# Editing a nanobody against a Mycolicibacterium DUF732 protein

The target is a DUF732 domain-containing protein from Mycolicibacterium mengxianglii, possibly just one domain of it.

Target sequence: MAALLIGGCGGDEQAAADETFISDLSSDDYWRNTDRANAIDAGHAFCDAVIDLNSQGKTGVDAVSRMLGRYGLKSGPVLLKAAKTNYCPDVDLG

Starting nanobody, numbered sequentially along the chain: QVQLVESGGGVVQAGGSLRLSCAASGSSFSVVIMAWYRQAPGNVRRLVAAISMYDGSTNYEDSVRGRFTISRDNAENTVSLQMNSLKPEDTAIYYCNVDYFNLSDLRVYQSWGQGTQVTVSS

Folding the sequences together gives this model.
């Protein structure tokens, strides 16, 4: 098993997820005008917050509320859906 | 679907106080904004006060500013309206309103309460 396949599992899967995530955001004007790295960071920050809540036995409701407050009711849901689909599909939002 | 339960209405003399309460209930939702509207006889329903459930920022109709205070309890998905220095012109049906995010379909919806009567007598 070559290192390329192991790196492919980690690095190639991350890059593919980031590419799909950015594509999912492209329908929204705010995210289309956001720096790629910053958008990816926002997606991971959301997922990390939900994962942390879930680890405490809580749903992700508080993380959803904060994210909607930060990005608004138009752009927030776009980020949420893209992040859940590509980075944290198994989390419990509530 | 989110249901709203209002309470606290009634009859009070001018200069008195009332506290309205509204709780949102349902499954798989996140409350975004809660608000109170009022409708006096022969008039359209108008915003009284609103509060963001994510940062606590508030907005008030000019005629109630300084007399009414909207507050939130995020743990209970509840909003309250403390109404002080009540005037006869505050007489109306008061309606609770919520903008909420449905966690199942990831869309924003509104829901309205049934209304509670506030009557301020001279």
């Amino acid at each position: 098993m070559a290192a390329l396949l192991i790196g492919g599992c980690g690095g190639d899967e991350q890059a593919a997820a980031d590419e799909t995530f950015i594509s999912d955001l492209s329908s929204d004007d705010y995210w289309r005008n956001t720096d790629r790295a910053n958008a990816i960071d926002a997606g991971h920050a959301f997922c990390d917050a939900v994962i942390d809540l879930n680890s405490q036995g809580k749903t992700g409701v508080d993380a959803v509320s904060r994210m909607l407050g930060r990005y608004g009711l138009k752009s927030g849901p776009v980020l949420l859906k893209a992040a859940k689909t590509n980075y944290c599909p198994d989390v419990d939002l509530g | 679907q989110v249901q709203l339960v209002e309470s606290g209405g009634g009859v009070v003399q001018a200069g008195g106080s009332l506290r309205l309460s509204c709780a949102a209930s349902g499954s798989s939702f996140s409350v975004v904004i809660m608000a109170w509207y009022r409708q006096a006889p022969g008039n359209v329903r108008r915003l009284v006060a609103a509060i963001s459930m994510y940062d606590g920022s508030t907005n008030y109709e000019d005629s109630v500013r300084g007399r009414f205070t909207i507050s939130r309890d995020n743990a209970e998905n509840t909003v309250s309206l403390q109404m002080n220095s009540l005037k006869p012109e505050d007489t109306a049906i008061y309606y609770c309103n919520v903008d909420y995010f449905n966690l199942s379909d990831l869309r924003v919806y509104q829901s309205w309460g049934q209304g509670t009567q506030v009557t301020v007598s001279s």

All the structures and binding outcomes here come from computation, and none has been measured.

## Trial 1: S28N, Y54A and F101L

In the starting binder, Ser28 of CDR1 hydrogen-bonds to the backbone of target Gly94, and Tyr54 of CDR2 rests against target Gly69. Phe101 of CDR3 lies on a hydrophobic patch formed by the target's helical residues Val64, Leu68, Pro77 and Leu80.

Computed against the starting design, S28N, Y54A and F101L together are negative for binding. The variant cannot be placed reliably on the target. Losing two aromatic rings may remove too much contact surface, but no single edit can be blamed. The starting design remains the baseline.

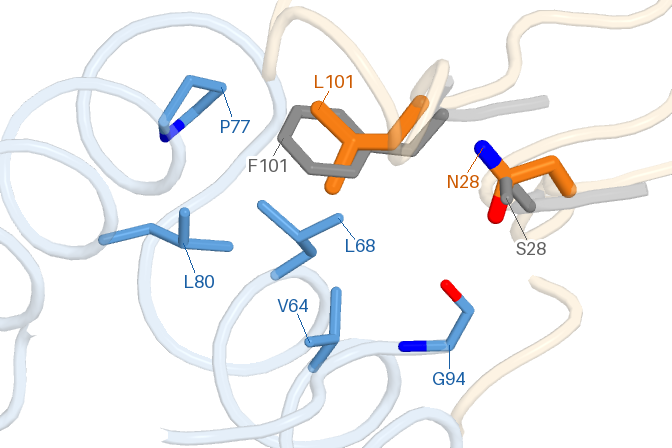
F101L and S28N near target Val64, Leu68, Pro77, Leu80 and Gly94, with old side chains in gray, new ones in orange and target residues in blue. The close-ups each come from a single predicted structure, whose polar contacts are dashed; the description keeps to bonds found in a majority of the models.

## Trial 2: L103F

Binder Leu103, in CDR3, touches Val64 on a target helix and Leu93 and Gly94 in the loop at the end of the target chain.

On the matter of L103F, predicted binding improves. Phe103 keeps those neighbors and also reaches target Val61. The broader ring probably covers more of this largely nonpolar surface between helix and loop. L103F joins the baseline.

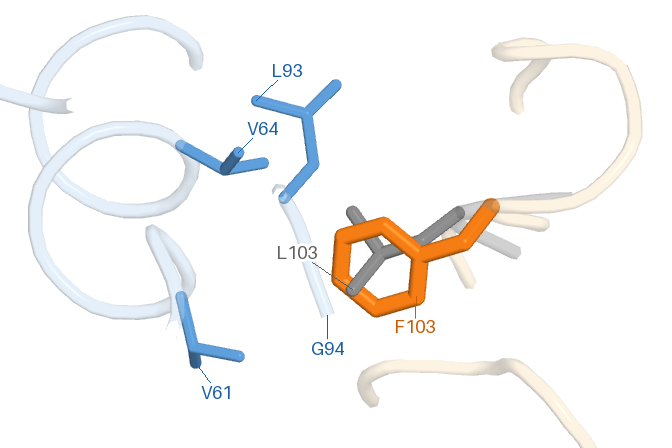
L103F beside target Val61, Val64, Leu93 and Gly94.

## Trial 3: F101L

This time F101L comes alone, replacing the binder ring that spans target Val64, Leu68, Pro77 and Leu80.

Here's what the edit does to this binder: it lowers predicted affinity. Leu101 holds on to Leu68 and Pro77 but loses Val64 and Leu80, which suggests that it is too small to cover the patch. Binder Ser28 regains its hydrogen bond to target Gly94, evidently without making up the difference. Phe101 stays.

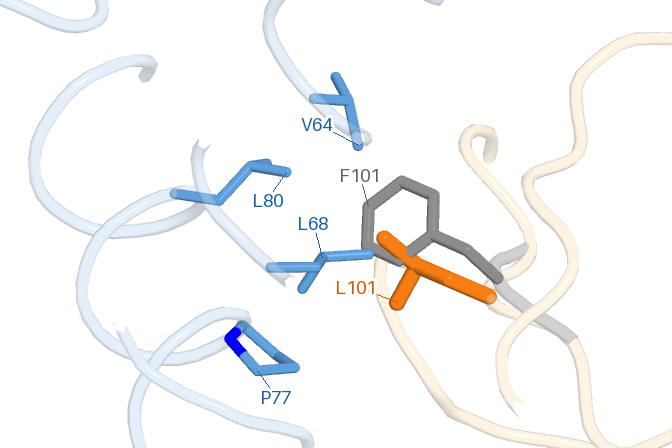
F101L among target Val64, Leu68, Pro77 and Leu80.

## Trial 4: V32M, F101M and D105Y

Binder Val32, in CDR1, contacts Leu73 in a target loop. In CDR3, Phe101 occupies its hydrophobic patch and Asp105 only grazes target Lys81.

In the presence of V32M, F101M and D105Y, predicted binding appears greatly diminished. No trustworthy complex emerges, so there are no new contacts to read. Crowding near Leu73 and the loss of the ring at 101 are both possible causes, and the baseline takes none of these edits.

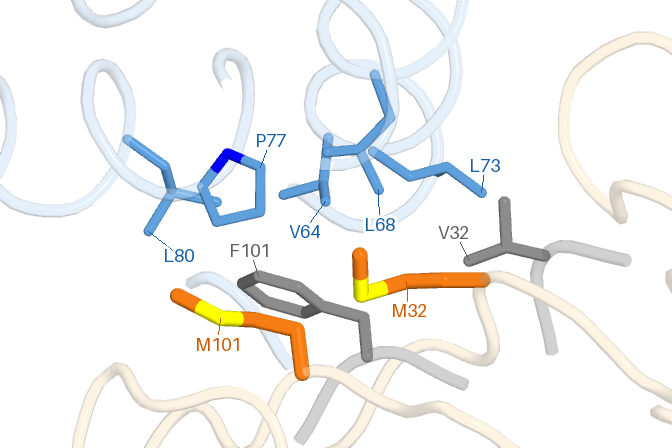
F101M and V32M with target Val64, Leu68, Leu73, Pro77 and Leu80.

## Trial 5: D105R

D105R reverses the charge of binder Asp105, which makes only glancing contact with target Lys81.

Computed against the baseline, the edit is essentially flat for binding. Arg105 skims Lys81 just as the aspartate did. An important charge pair should be sensitive to such a reversal, so this position probably faces mostly solvent. The baseline keeps Asp105.

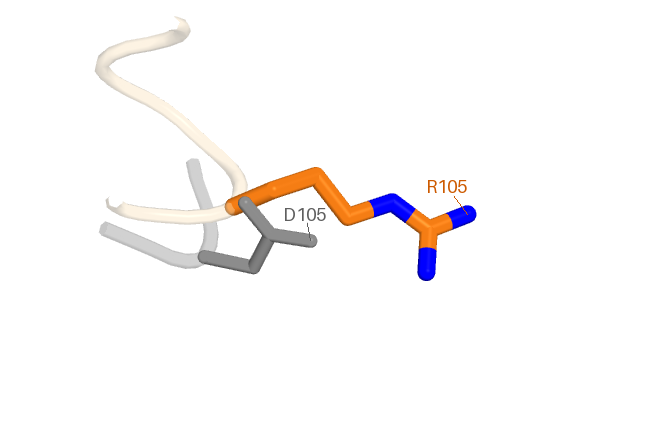
D105R, with no target residue close enough to be drawn.

## Trial 6: F101I

F101I puts a branched aliphatic side chain where binder Phe101 meets target Val64, Leu68, Pro77 and Leu80.

With this edit, predicted binding suffers. Ile101 retains Leu68 and Leu80 but lets go of Val64 and Pro77. Like leucine, it covers only part of the patch, so reach and shape seem to matter as well as hydrophobicity. The edit is dropped.

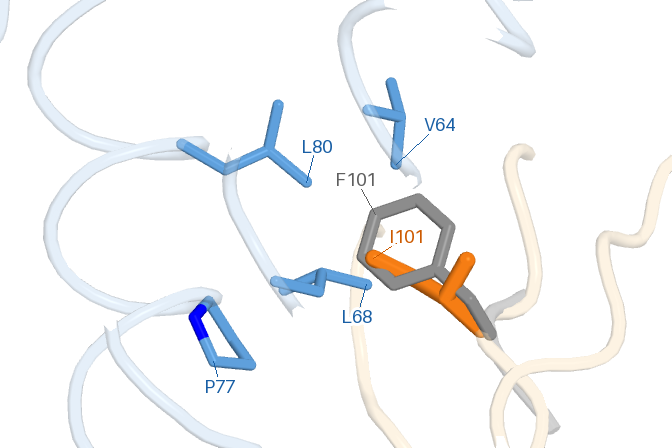
F101I against target Val64, Leu68, Pro77 and Leu80.

## Trial 7: L106K

Binder Leu106, in CDR3, nestles against Leu80 and Lys81 on a target helix.

L106K sharply lowers predicted affinity, and the binder's position becomes uncertain. The likely problem is twofold: lysine gives up a compact nonpolar contact with Leu80, and it brings a positive charge close to target Lys81 and Lys84. Leu106 stays.

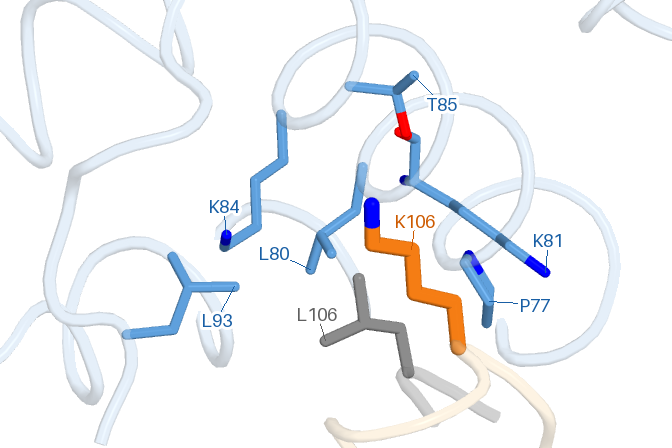
L106K, laid onto the earlier design's pose, near target Pro77, Leu80, Lys81, Lys84, Thr85 and Leu93.

## Trial 8: S30L

Binder Ser30, in CDR1, hydrogen-bonded to target Ser65 in the starting design, but in the current baseline it merely brushes target Val61.

In the presence of S30L, predicted binding appears greatly enhanced. Leu30 settles against Val64 and Ser65 on the target helix. A small polar residue that was doing little gives way to one that can bury nonpolar surface, probably extending the hydrophobic contact that CDR3 already makes around Val64. S30L enters the baseline alongside L103F.

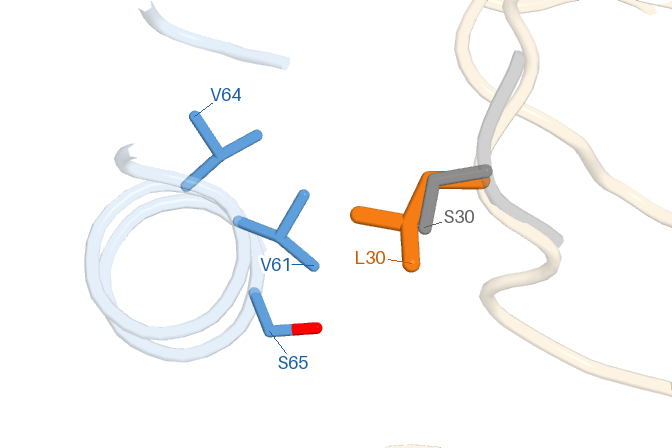
S30L next to target Val61, Val64 and Ser65.

## Trial 9: L106F

L106F enlarges binder Leu106, which lies against target Leu80 and Lys81.

Computed against the new baseline, the edit is negative for binding. Phe106 keeps both neighbors and adds target Lys84 and Leu93, while binder Phe101 regains a contact with target Pro77. These extra contacts do not explain the decline. The rigid ring may simply fit less comfortably than leucine, which is retained.

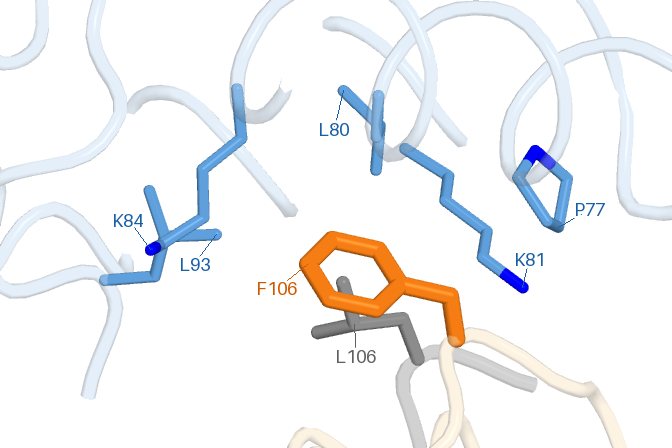
L106F with target Pro77, Leu80, Lys81, Lys84 and Leu93.

## Trial 10: Y54F, F103Q and V108R

Binder Tyr54 now lies along target Ser65 and Arg66. Phe103 covers target Val61, Val64, Leu93 and Gly94, and Val108, also in CDR3, touches target Leu73.

When Y54F, F103Q and V108R are combined, predicted binding suffers badly, and no dependable binding geometry is found. Glutamine and arginine both put polar groups onto nonpolar surface, a plausible cause, though their effects cannot be separated from each other or from the loss of the tyrosine hydroxyl. The baseline is unchanged.

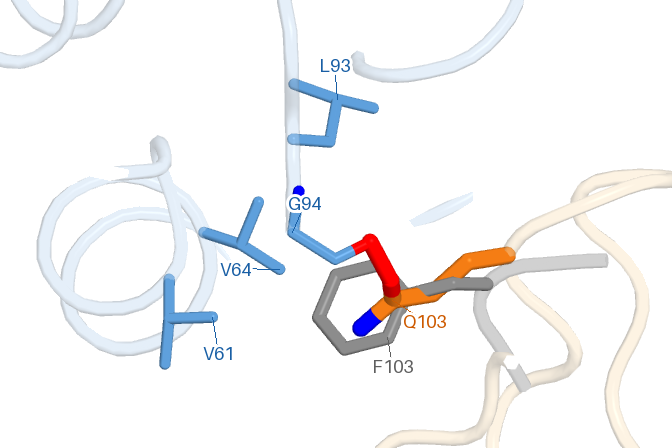
F103Q beside target Val61, Val64, Leu93 and Gly94.

## Trial 11: S52L, D99Y and F103L

Binder Ser52, in CDR2, makes no lasting contact with the target. Asp99, in CDR3, sits against target Leu73, and Phe103 bridges target Val61, Val64, Leu93 and Gly94.

Together, S52L, D99Y and F103L lower predicted affinity. Leu52 finds no stable partner, Tyr99 stays on Leu73, and Leu103 touches the same residues as the ring did. Elsewhere, binder Leu106 loses target Leu80, while Ser28, Leu30 and Phe101 pick up target Gly94, Val61 and Pro77, respectively. The contacts give no clear explanation. Undoing L103F may contribute, given trial 2, but is not isolated here. All three edits are set aside.

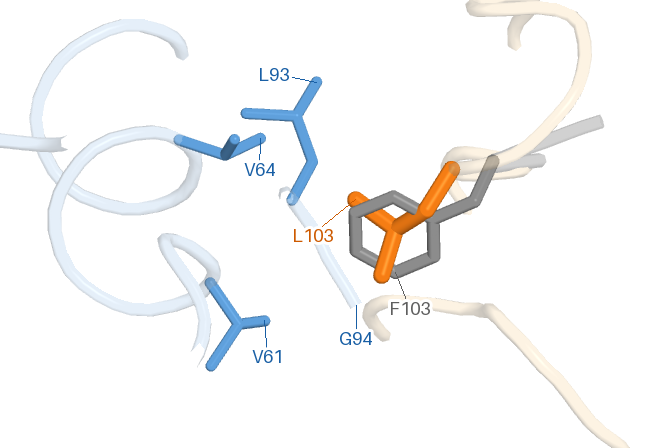
F103L with target Val61, Val64, Leu93 and Gly94.

## Trial 12: S52F, Y54A and F101L

In the baseline, binder Ser52 has no regular partner, Tyr54 contacts target Ser65 and Arg66, and Phe101 touches target Val64, Leu68 and Leu80.

In the presence of S52F, Y54A and F101L, predicted binding appears about the same. Phe52 reaches target Gly69, Ala54 scarcely meets Ser65, and Leu101 keeps only Leu80. Glycine has no side chain, so it leaves an open stretch of helix on which a ring can lie. That new contact may offset the losses at 54 and 101. The baseline stays as it is.

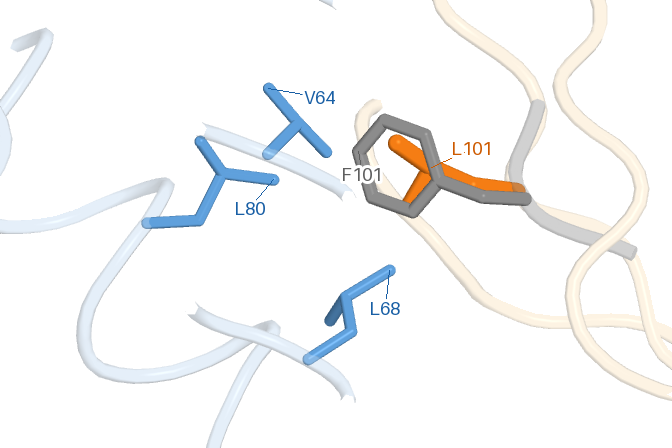
F101L near target Val64, Leu68 and Leu80.

## Trial 13: S28N, Y54G and F101L

Binder Ser28 has no persistent target contact in this baseline. Tyr54 rests on target Ser65 and Arg66, and Phe101 on target Val64, Leu68 and Leu80.

Computed against the baseline, S28N, Y54G and F101L are negative for binding. Asn28 and Gly54 only graze Gly94 and Ser65, respectively, and Leu101 keeps Leu68 and Leu80. Binder Val32 gains target Leu68, but Phe103 loses Val64. As in trial 12, two rings are removed, and this time none is added at 52, which may account for the difference. Nothing is carried forward.

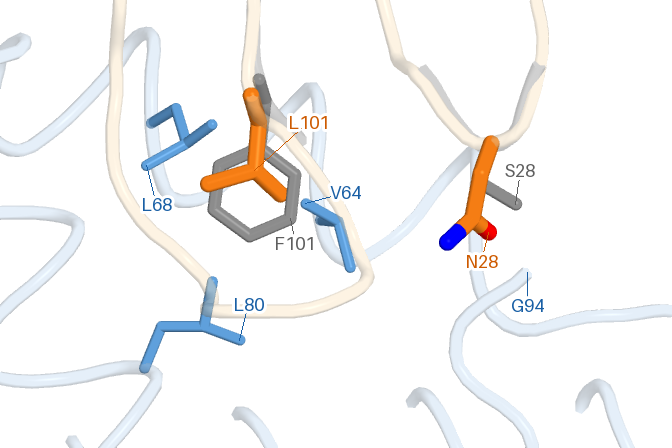
F101L and S28N with target Val64, Leu68, Leu80 and Gly94.

## Trial 14: R107E

R107E flips the charge of binder Arg107, a CDR3 residue with no consistent target contact.

On the matter of this edit, predicted binding is largely unaffected. Glu107 does form a salt bridge with target Lys81. Exposed charge pairs often yield little, because both partners already interact well with water, and that may be the case here. The baseline keeps Arg107.

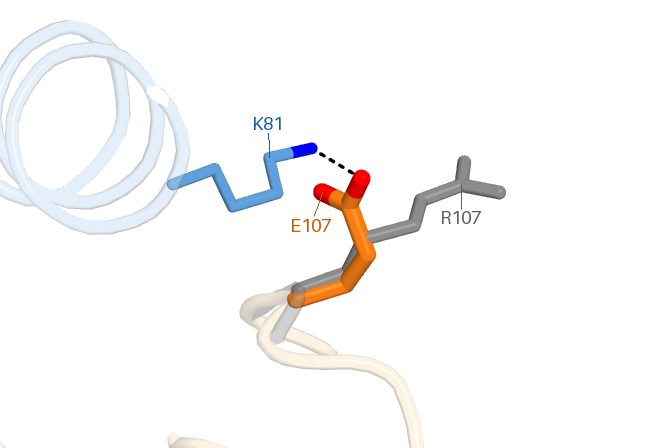
R107E and target Lys81.

## Trial 15: V108F

Binder Val108 touches target Leu73, and V108F replaces it with a much larger hydrophobic residue.

The edit lowers predicted affinity steeply, leaving no convincing placement for the binder. There is probably too little room for a ring near target Leu73 and Pro77. Trial 10, which included a bulky arginine here, is consistent with that reading. Val108 stays.

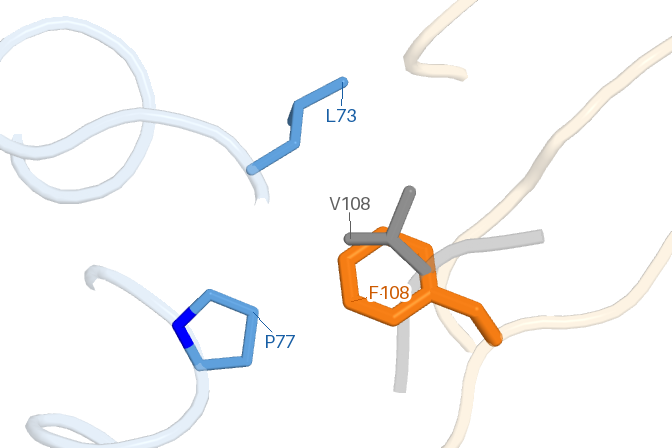
V108F next to target Leu73 and Pro77.

## Trial 16: F101M

F101M offers a flexible side chain in place of the binder ring that contacts target Val64, Leu68 and Leu80.

In the presence of this edit, predicted binding appears diminished. Met101 touches Leu68, Pro77 and Leu80 but misses Val64. The surroundings shift too: binder Tyr54 trades target Ser65 and Arg66 for Leu68, Leu106 gains target Lys84, and Val108 loses target Leu73. Every lone replacement of Phe101 has lost Val64, suggesting that the ring spans this patch best. The edit is not kept.

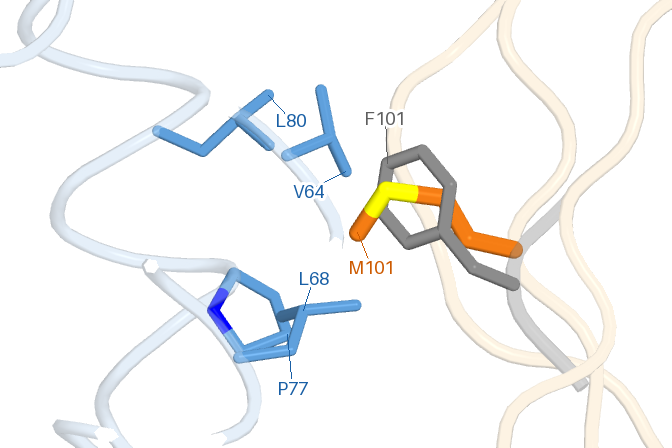
F101M among target Val64, Leu68, Pro77 and Leu80.

## Trial 17: F29I, S52F and F101L

Neither binder Phe29, in CDR1, nor Ser52 is in sustained contact with the target, while Phe101 touches target Val64, Leu68 and Leu80.

Computed against the baseline, F29I, S52F and F101L together are positive for binding. Ile29 has no regular target partner, Phe52 lies on Gly69, and Leu101 retains only Leu80. Binder Tyr54 gains target Asp62, while Leu30 loses Ser65 and Phe103 loses Val64.

Trial 12 shared S52F and F101L and came out level, but it removed Tyr54 and kept Phe29. Having rings at both 52 and 54 may outweigh the smaller side chain at 101, or Ile29 may help indirectly by reshaping CDR1. No edit can claim the gain alone, and all three enter the baseline.

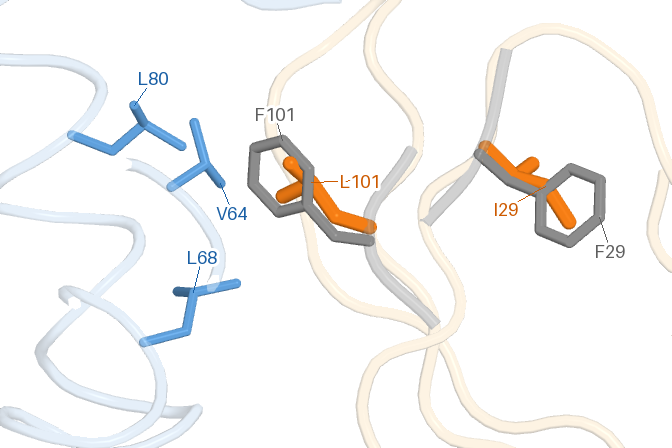
F101L and F29I, with target Val64, Leu68 and Leu80.

## The final design

The best design overall comes from trial 17 and carries F29I, S30L, S52F, F101L and L103F. It is predicted to bind far better than the starting nanobody, with a confidently modelled interface.

Final sequence: QVQLVESGGGVVQAGGSLRLSCAASGSSILVVIMAWYRQAPGNVRRLVAAIFMYDGSTNYEDSVRGRFTISRDNAENTVSLQMNSLKPEDTAIYYCNVDYLNFSDLRVYQSWGQGTQVTVSS

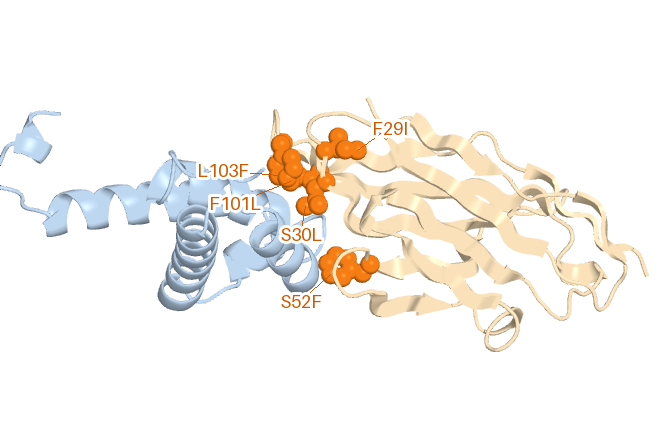
The whole final complex, with the target in pale blue, the binder in pale orange and the side chains that differ from the start as orange spheres.

## What this target wants from a binder

The predictions favor broad hydrophobic coverage of the target's helices and neighboring loops. The clearest gains come from leucine at binder position 30, against target Val64, and phenylalanine at 103, against target Val61, Leu93 and Gly94. In CDR2, the best design uses two aromatics, although neither is tested alone: Phe52 over target Gly69, and Tyr54 along target Asp62, Ser65 and Arg66, with a hydrogen bond to the arginine.

Binder position 101 needs a hydrophobic side chain facing target Leu80. Phenylalanine is favored over leucine, isoleucine and methionine in single edits, and leucine is part of a predicted gain only alongside F29I and S52F.

Elsewhere, the predictions favor modest aliphatic side chains. Binder Leu106 suits target Leu80, Lys81 and Leu93. Val108 suits target Leu73 and Pro77, with binder Val32, Ile33 and Asp99 also gathered around Leu73. Avoid lysine or phenylalanine at 106 and a bulky ring at 108, and be wary of polar replacements on the hydrophobic core. Reversing the charge at 105 or 107 offers little predicted benefit, even when it creates a salt bridge.